A lone tyrosine, set in a loop among helices, is the most distinctive residue of this site on the target, a MazG NTP pyrophosphohydrolase domain protein from Nitrosomonas. The binder is a nanobody with three binding loops, CDR1, CDR2 and CDR3.

Target sequence: MNELIQKVTTWAEERNLIAGSDPKIQTLKLISEAGKLSRSIANRKDCRNDVGDCFVVIIVLSAMDKYNIGEFIARSDLSKIDDDHDAISSFMYELWEEFGVLSDAINKGNPYRAILDDLLIILSGIARFYNYSLEECLEVAYHHIKD

Starting nanobody: QVQLQESGGGLVQAGGSLRLSCAASGSLSSYKAAGWYRQAPGKEREFVAGILRIGYTDYADSVKGRFTISRDNAKNTVYLQMNSLKPEDTAVYYCAVGGPEVGLSDMIEPRYAAYWGQGTQVTVSS

Predicted starting complex, target first:
């Protein structure tokens, strides 16, 4: 996982997506990718790329704040989500609520590192609902963007 | 605005078990994260376990494998099942929730919790 996060970070640096962008632009991109994720889920299609694309934007946002989100992942067991709970819609409602929290923090200039952590937890829950890992989803997305 | 009431504390022998309950006066689902903390005499309050509304859990290393946090939405209650108790677990145990912006990563630091219970004493004798 950490190796893959570093590859995505390097990819973003090479395209000036960290120093040459801002958190508001990246939040809008995250909303766009989440819209594609919602569409894939609604149409019962493979959502791995869409989950991964959301994760790519989260990595860019973390890099903008000089936050090593790989440390959060290394200390966390993202494979443990309570699986007796829910329809996929519950995870999607949590995701959209958390985007609201992120947007408010960015607009107010407040810290957002912990919000990124929670977004990854929610994305991991979405991936696990379909028997995917978050790492698998990021690998799919990276394969598409590297070229 | 929410009131939290802990119960289930008491005296137990080492190796024993206790189940703590935290009943909320309002809808627990209005809060993104809930947690259990403890404070031994002369020590700072420390994180024990936390749970997100979506069921993700996290634990302090010292309690992993022995303690289990859970929630019951119908009863508006958070639980802490404490097994294989040790004298070092002796403390006042507190339940807390964060505000709408406070996730589990923030809740590791007690200062980010918004509402606290009054605490329940757990004493583990050798």
């Amino acid at each position: 996982m950490n190796e893959l996060i570093q590859k995505v970070t390097t990819w973003a640096e090479e395209r000036n997506l960290i120093a040459g962008s801002d958190p508001k632009i990246q939040t809008l991109k995250l909303i766009s990718e989440a819209g594609k994720l919602s569409r894939s889920i609604a149409n019962r299609k493979d959502c791995r790329n869409d989950v991964g694309d959301c994760f790519v934007v989260i990595i860019v946002l973390s890099a903008m704040d000089k936050y090593n989100i790989g440390e959060f992942i290394a200390r966390s067991d993202l494979s443990k989500i309570d699986d007796d709970h829910d329809a996929i819609s519950s995870f999607m409602y949590e995701l959209w609520e958390e985007f609201g929290v992120l947007s408010d923090a960015i607009n107010k200039g407040n810290p957002y590192r912990a919000i990124l952590d929670d977004l990854l937890i929610i994305l991991s829950g979405i991936a696990r609902f379909y028997n995917y890992s978050l790492e698998e989803c990021l690998e799919v997305a990276y394969h598409h963007i590297k070229d | 605005q929410v009131q939290l009431q802990e119960s289930g504390g008491g005296l137990v022998q080492a190796g024993g078990s206790l189940r703590l309950s935290c009943a909320a006066s309002g809808s627990l689902s209005s809060y993104k994260a809930a947690g259990w903390y403890r404070q031994a005499p002369g020590k700072e309050r420390e994180f024990v376990a936390g749970i997100l509304r979506i069921g993700y859990t996290d634990y302090a290393d010292s309690v992993k494998g022995r303690f289990t946090i859970s929630r019951d939405n119908a009863k508006n209650t958070v639980y802490l099942q404490m097994n294989s108790l040790k004298p070092e677990d002796t403390a006042v145990y507190y339940c807390a929730v964060g505000g709408p912006e406070v996730g589990l990563s923030d809740m590791i630091e007690p200062r980010y919790a918004a509402y606290w219970g009054q605490g329940t004493q757990v004493t583990v004798s050798s």

Residues are numbered sequentially along each chain, not by an antibody scheme. All structures and shifts in binding are computed, and none is confirmed by experiment. Each variant is made from the running best and compared with it, and its changes carry forward only if it takes that place.

## Variant 1

The starting nanobody has no reliably modelled position on the target. What happens when it takes Arg53 to Ile and Ile54 to Val in CDR2, plus Gly103 to Arg and Ser105 to Tyr in CDR3?

Prediction: It is predicted to bind more weakly. Its placement stays uncertain, so contacts cannot explain why.

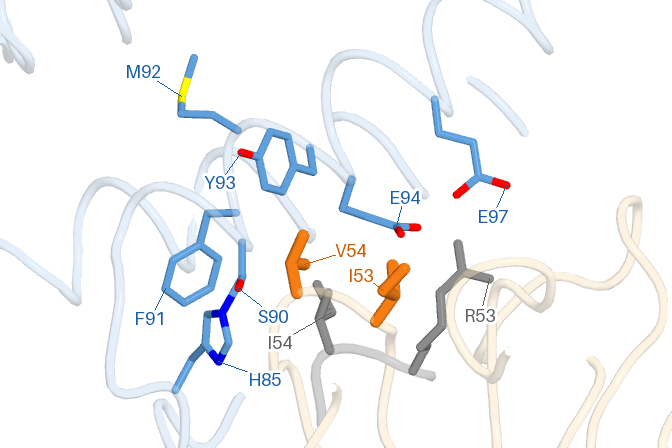
Binder changes Ile54 to Val and Arg53 to Ile near target Phe91, Glu94 and Glu97, with old side chains gray, new ones orange and target residues blue. These views use one predicted model apiece and draw its polar contacts as dashes; the text goes by what most predictions agree on, which may be fewer bonds.

## Variant 2

Binder Ile54 has no dependable contacts to go by. How does Ile54 to Leu fare?

Prediction: This variant is expected to bind more weakly. Side-chain branching may matter, but no trustworthy pose supports that inference.

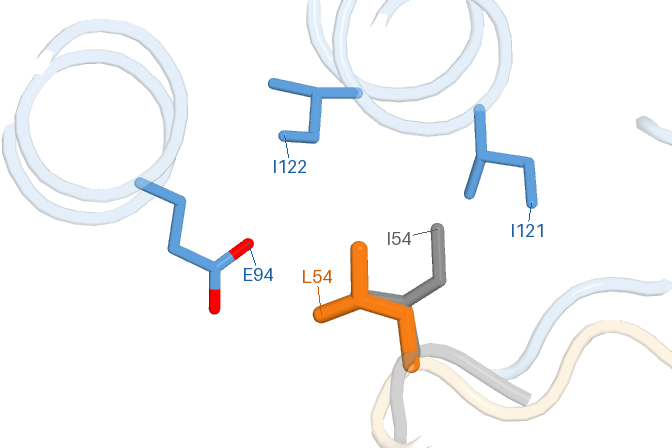
Binder Ile54 to Leu near target Glu94, Ile121 and Ile122, with the old binder laid onto the new pose.

## Variant 3

The partners of binder Gly103 are likewise unknown. What does Gly103 to Ala do?

Prediction: The nanobody is predicted to bind more tightly and becomes the running best. It now takes a defined pose, with Ala103 against target Ala114. The methyl group probably adds a small nonpolar contact and steadies the loop.

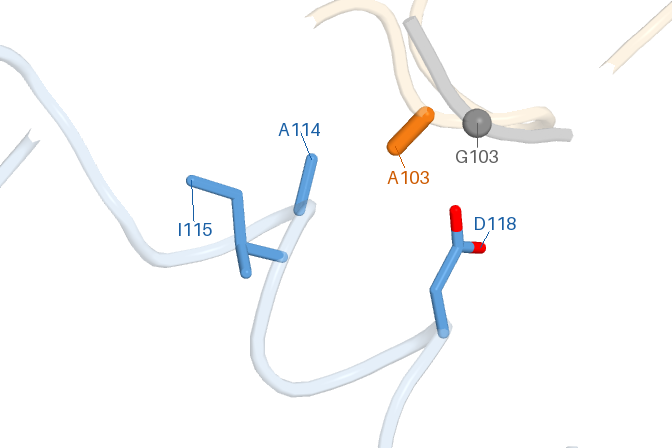
Binder Gly103 to Ala beside target Ala114, Ile115 and Asp118.

## Variant 4

Binder Gly55 in CDR2 grazes target Lys80 and Asp82, while binder Ala103 rests on target Ala114. What follows from Gly55 to Arg with Ala103 to Ser?

Prediction: With both, the design is predicted to bind more weakly. Its pose becomes uncertain, perhaps from arginine's bulk or serine's polarity.

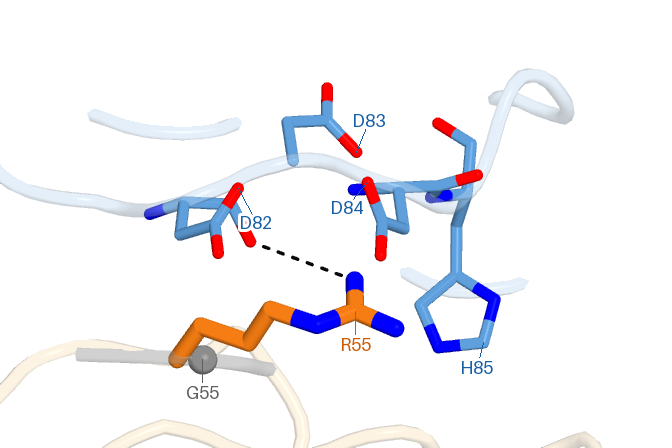
Binder Gly55 to Arg near target Asp82, Asp83, Asp84 and His85.

## Variant 5

Binder Arg53 forms salt bridges with target Glu94 and Glu97. What is the effect of Arg53 to Phe?

Prediction: The variant is predicted to bind much more weakly, with no dependable pose. A neutral ring cannot pair with two carboxylates, which likely explains the loss.

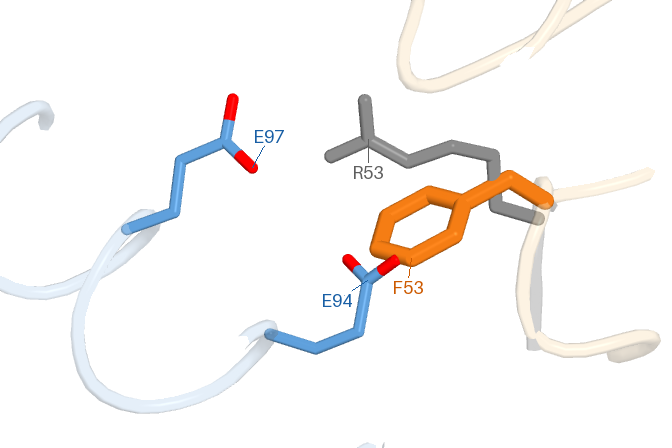
Binder Arg53 to Phe, laid onto the earlier pose beside target Glu94 and Glu97.

## Variant 6

In CDR3, Ser105 brushes target Ala114 and Asp117, and binder Ile108 has no lasting target contact. How do Ser105 to Arg and Ile108 to His fare?

Prediction: Expected to bind more tightly, this variant becomes the running best. Arg105 forms a salt bridge with target Asp117, hydrogen-bonds to target Tyr67 and lies against target Arg113 and Ala114. These gains plausibly outweigh repulsion from nearby target Arg75. His108 makes no steady contact, though neither change is tested alone.

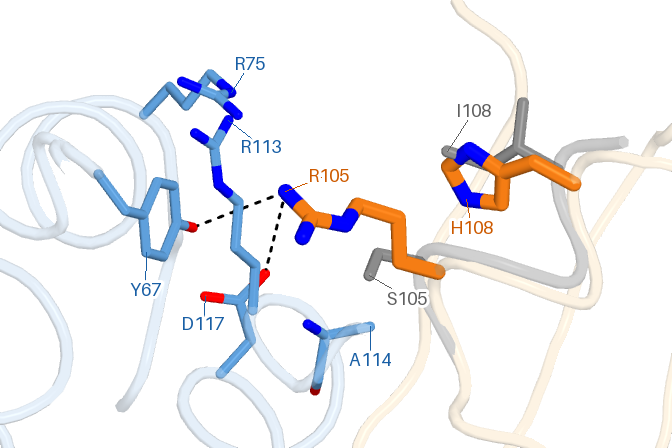
Binder Ser105 to Arg and Ile108 to His, with target Tyr67, Arg75, Arg113, Ala114 and Asp117.

## Variant 7

Lys32 in CDR1 pairs with target Glu98 and Asp118, and Tyr56 in CDR2 lies on target Leu78, Ile81 and Ile121. Binder Ala103 and Arg105 hold the contacts described above. What do Lys32 to Leu, Tyr56 to Thr, Ala103 to Met and Arg105 to Gly produce?

Prediction: The result is predicted to bind far more weakly and cannot be placed reliably. Removing two positive charges from an acidic interface is a likely cause, but no single change can be blamed.

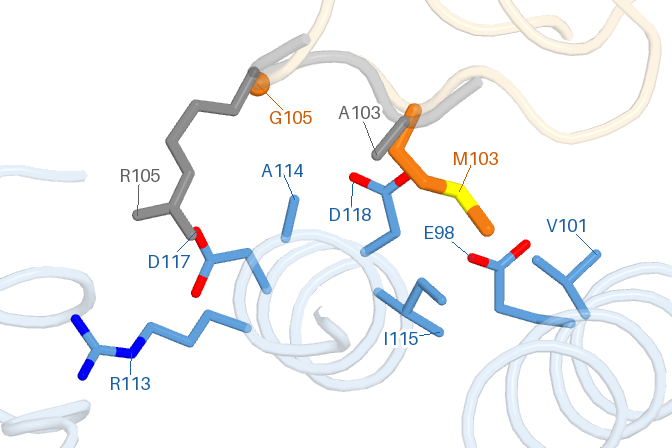
Binder Arg105 to Gly and Ala103 to Met, laid onto the earlier pose near target Ala114, Asp117 and Asp118.

## Variant 8

Binder Arg53 bridges target Glu94 and Glu97, and binder Gly55 skims target Lys80, Asp82 and His85. What about Arg53 to Glu with Gly55 to Asp?

Prediction: This design is expected to bind much more weakly, and its pose is unresolved. The target's acidic residues probably repel the added carboxylates.

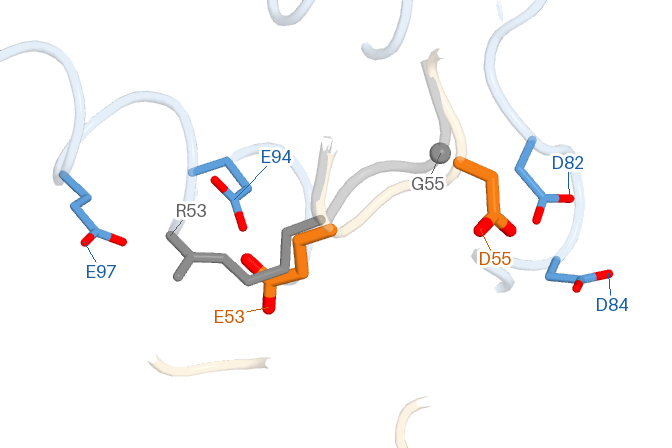
Binder Arg53 to Glu and Gly55 to Asp, laid onto the earlier pose near target Asp82, Asp84, Glu94 and Glu97.

## Variant 9

Binder Tyr56 covers target Leu78, Ile81 and Ile121. What does Tyr56 to Gly do?

Prediction: The nanobody is predicted to bind far more weakly. Gly56 only grazes target Ile121. Binder Leu52 and Ile54 gain contacts with target Asp118 and His85 respectively, apparently too little to replace the ring's nonpolar packing in this design.

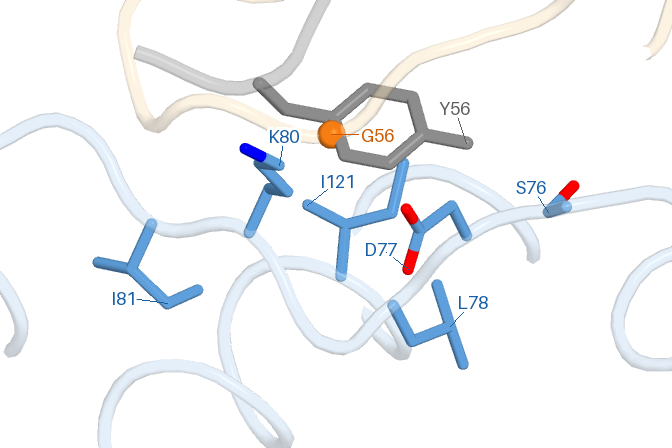
Binder Tyr56 to Gly near target Leu78, Ile81 and Ile121.

## Variant 10

Binder Tyr56 sits on that same patch, binder Thr57 brushes target Lys80, and Ser29 and Ala33 in CDR1 lack steady target contacts. How do Ser29 to Ala, Ala33 to Val, Tyr56 to Gly and Thr57 to Ala fare together?

Prediction: The combination is predicted to bind more tightly, and all four changes carry forward. Gly56 lightly touches target Ile81 and Ile121, binder Leu52 again meets target Asp118, and the other new residues make no lasting contact. The contacts do not explain the reversal from Variant 9. Perhaps the accompanying changes reshape the loops so that the ring becomes dispensable.

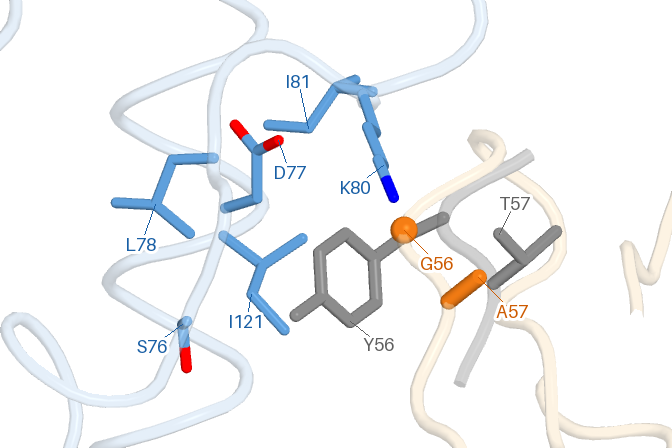
Binder Tyr56 to Gly and Thr57 to Ala near target Asp77, Lys80, Ile81 and Ile121.

## Variant 11

Gly99 in CDR3 has no steady partner on the target. What follows from Gly99 to Pro?

Prediction: The variant is predicted to bind about as tightly, so the running best stands. Pro99 also stays off the target. Binder Glu101 no longer sits near the like charge of target Asp104, but with no evident net benefit.

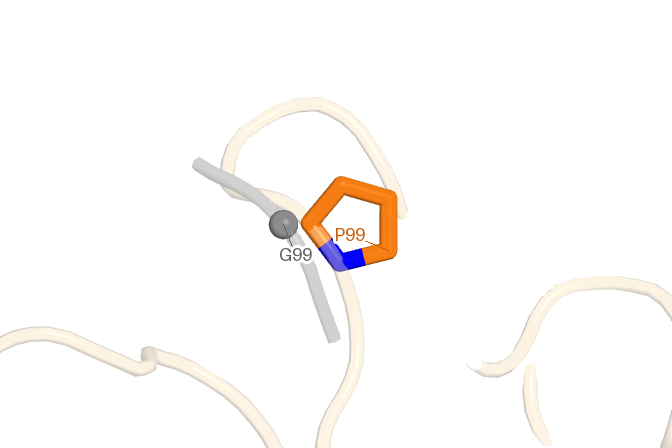
Binder Gly99 to Pro, with no target residue near enough to draw.

## Variant 12

Leu52 in CDR2 rests on target Asp118 and Ile121, and binder Arg53 pairs with target Glu94 and Glu97. What comes of Leu52 to Pro with Arg53 to Ser?

Prediction: Expected to bind much more weakly, the design loses its defined pose. Serine cannot keep the salt bridges, and proline may distort the loop.

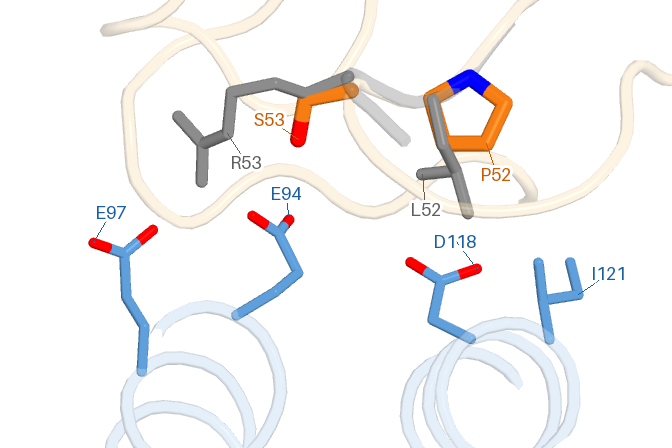
Binder Arg53 to Ser and Leu52 to Pro, laid onto the earlier pose near target Glu94, Glu97, Asp118 and Ile121.

## Variant 13

Binder Ala103 sits against target Ala114. How does Ala103 to Asn compare?

Prediction: It is predicted to bind far more weakly, with uncertain placement. This spot seems to suit a small nonpolar side chain, consistent with the variants carrying serine, methionine or arginine here.

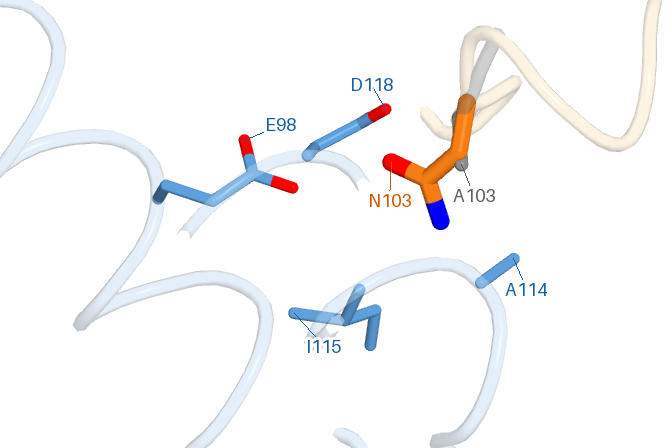
Binder Ala103 to Asn near target Glu98, Ala114, Ile115 and Asp118.

## Variant 14

Glu101 in CDR3 lies close to target Asp104. What is the effect of Glu101 to Gly?

Prediction: The design is predicted to bind more tightly and becomes the running best. Gly101 brushes target Val101, and binder Ile54 gains a backbone hydrogen bond with target Asp82. Relief of charge repulsion may help, although Variant 11 suggests that is not the whole explanation.

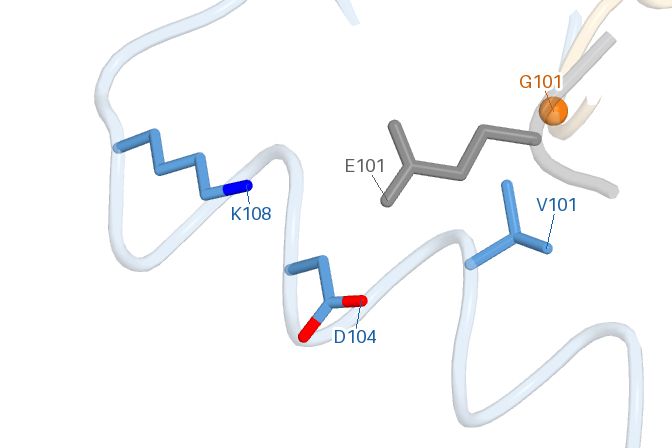
Binder Glu101 to Gly near target Val101, Asp104 and Lys108.

## Variant 15

Asp106 in CDR3 just reaches target Ala114. What does Asp106 to Ser do?

Prediction: This nanobody is expected to bind more weakly. Ser106 keeps the light contact, but binder Ile54 and Ala57 lose backbone hydrogen bonds with target Asp82 and Asp77, and binder Arg105 loses its packing against target Tyr67. The aspartate may support the pose indirectly.

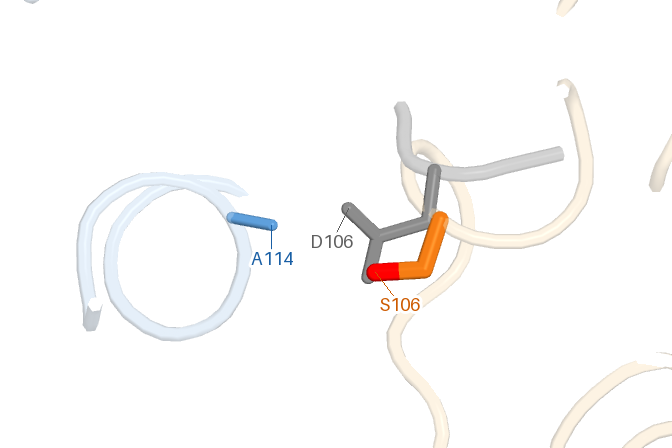
Binder Asp106 to Ser beside target Ala114.

## Variant 16

Asp58 in CDR2 lies against target Phe72 and forms a salt bridge with target Arg75. What about Asp58 to Lys?

Prediction: With the charge reversed, the variant is predicted to bind much more weakly and has no reliable pose. Attraction to target Arg75 probably turns into repulsion.

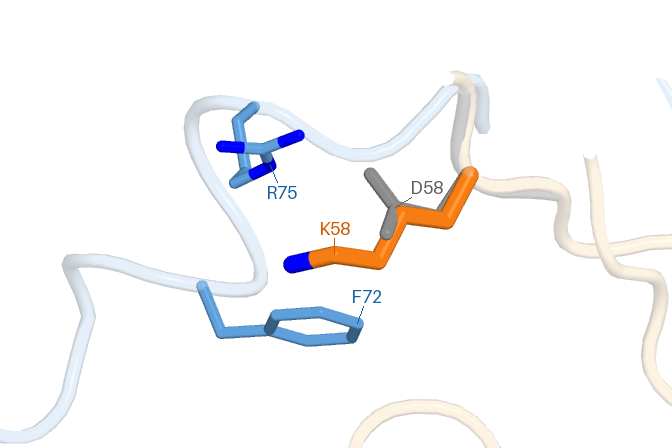
Binder Asp58 to Lys, laid onto the earlier pose beside target Phe72 and Arg75.

## Variant 17

Binder Gly101 grazes target Val101. How does Gly101 to Ser fare?

Prediction: It is predicted to bind more weakly. Ser101 makes the same glancing contact, but binder Arg105 no longer packs against target Tyr67. Glycine may allow a loop shape that serine and glutamate disfavor.

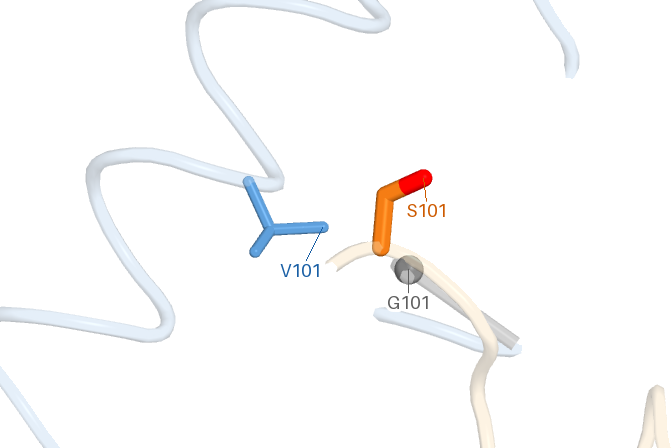
Binder Gly101 to Ser beside target Val101.

## What the target wants

The overall best is Variant 14, predicted to bind far more tightly than the start, in a confidently modelled pose. It combines the changes of Variants 3, 6, 10 and 14.

Final sequence: QVQLQESGGGLVQAGGSLRLSCAASGSLASYKVAGWYRQAPGKEREFVAGILRIGGADYADSVKGRFTISRDNAKNTVYLQMNSLKPEDTAVYYCAVGGPGVALRDMHEPRYAAYWGQGTQVTVSS

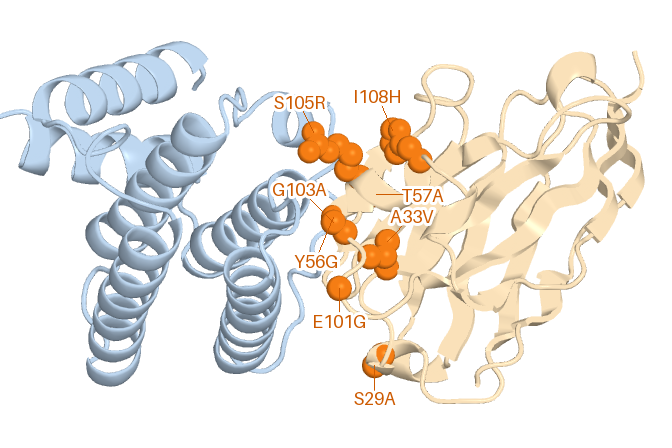
The final complex, with the target pale blue, the binder pale orange and side chains that differ from the start as orange spheres.

The predictions favor matched charges. Binder Lys32 pairs with target Glu98 and Asp118, binder Arg53 with target Glu94 and Glu97, and binder Arg105 with target Asp117, while also engaging target Tyr67. Target Arg75 takes acidic partners, binder Asp58 and framework Asp61.

Nonpolar side chains complete the modelled interface: binder Leu52 and Ile54 around target Ile121, binder Leu104 on target Phe72, and the small binder Ala103 on target Ala114. Backbone hydrogen bonds tie CDR2 to target Asp77 and Asp82.

On the binder, the predictions also favor glycine at 101 and aspartate at 106, though both scarcely touch the target. They disfavor removing the positive charge at 53, reversing the charge at 58, and placing anything larger or more polar than alanine at 103.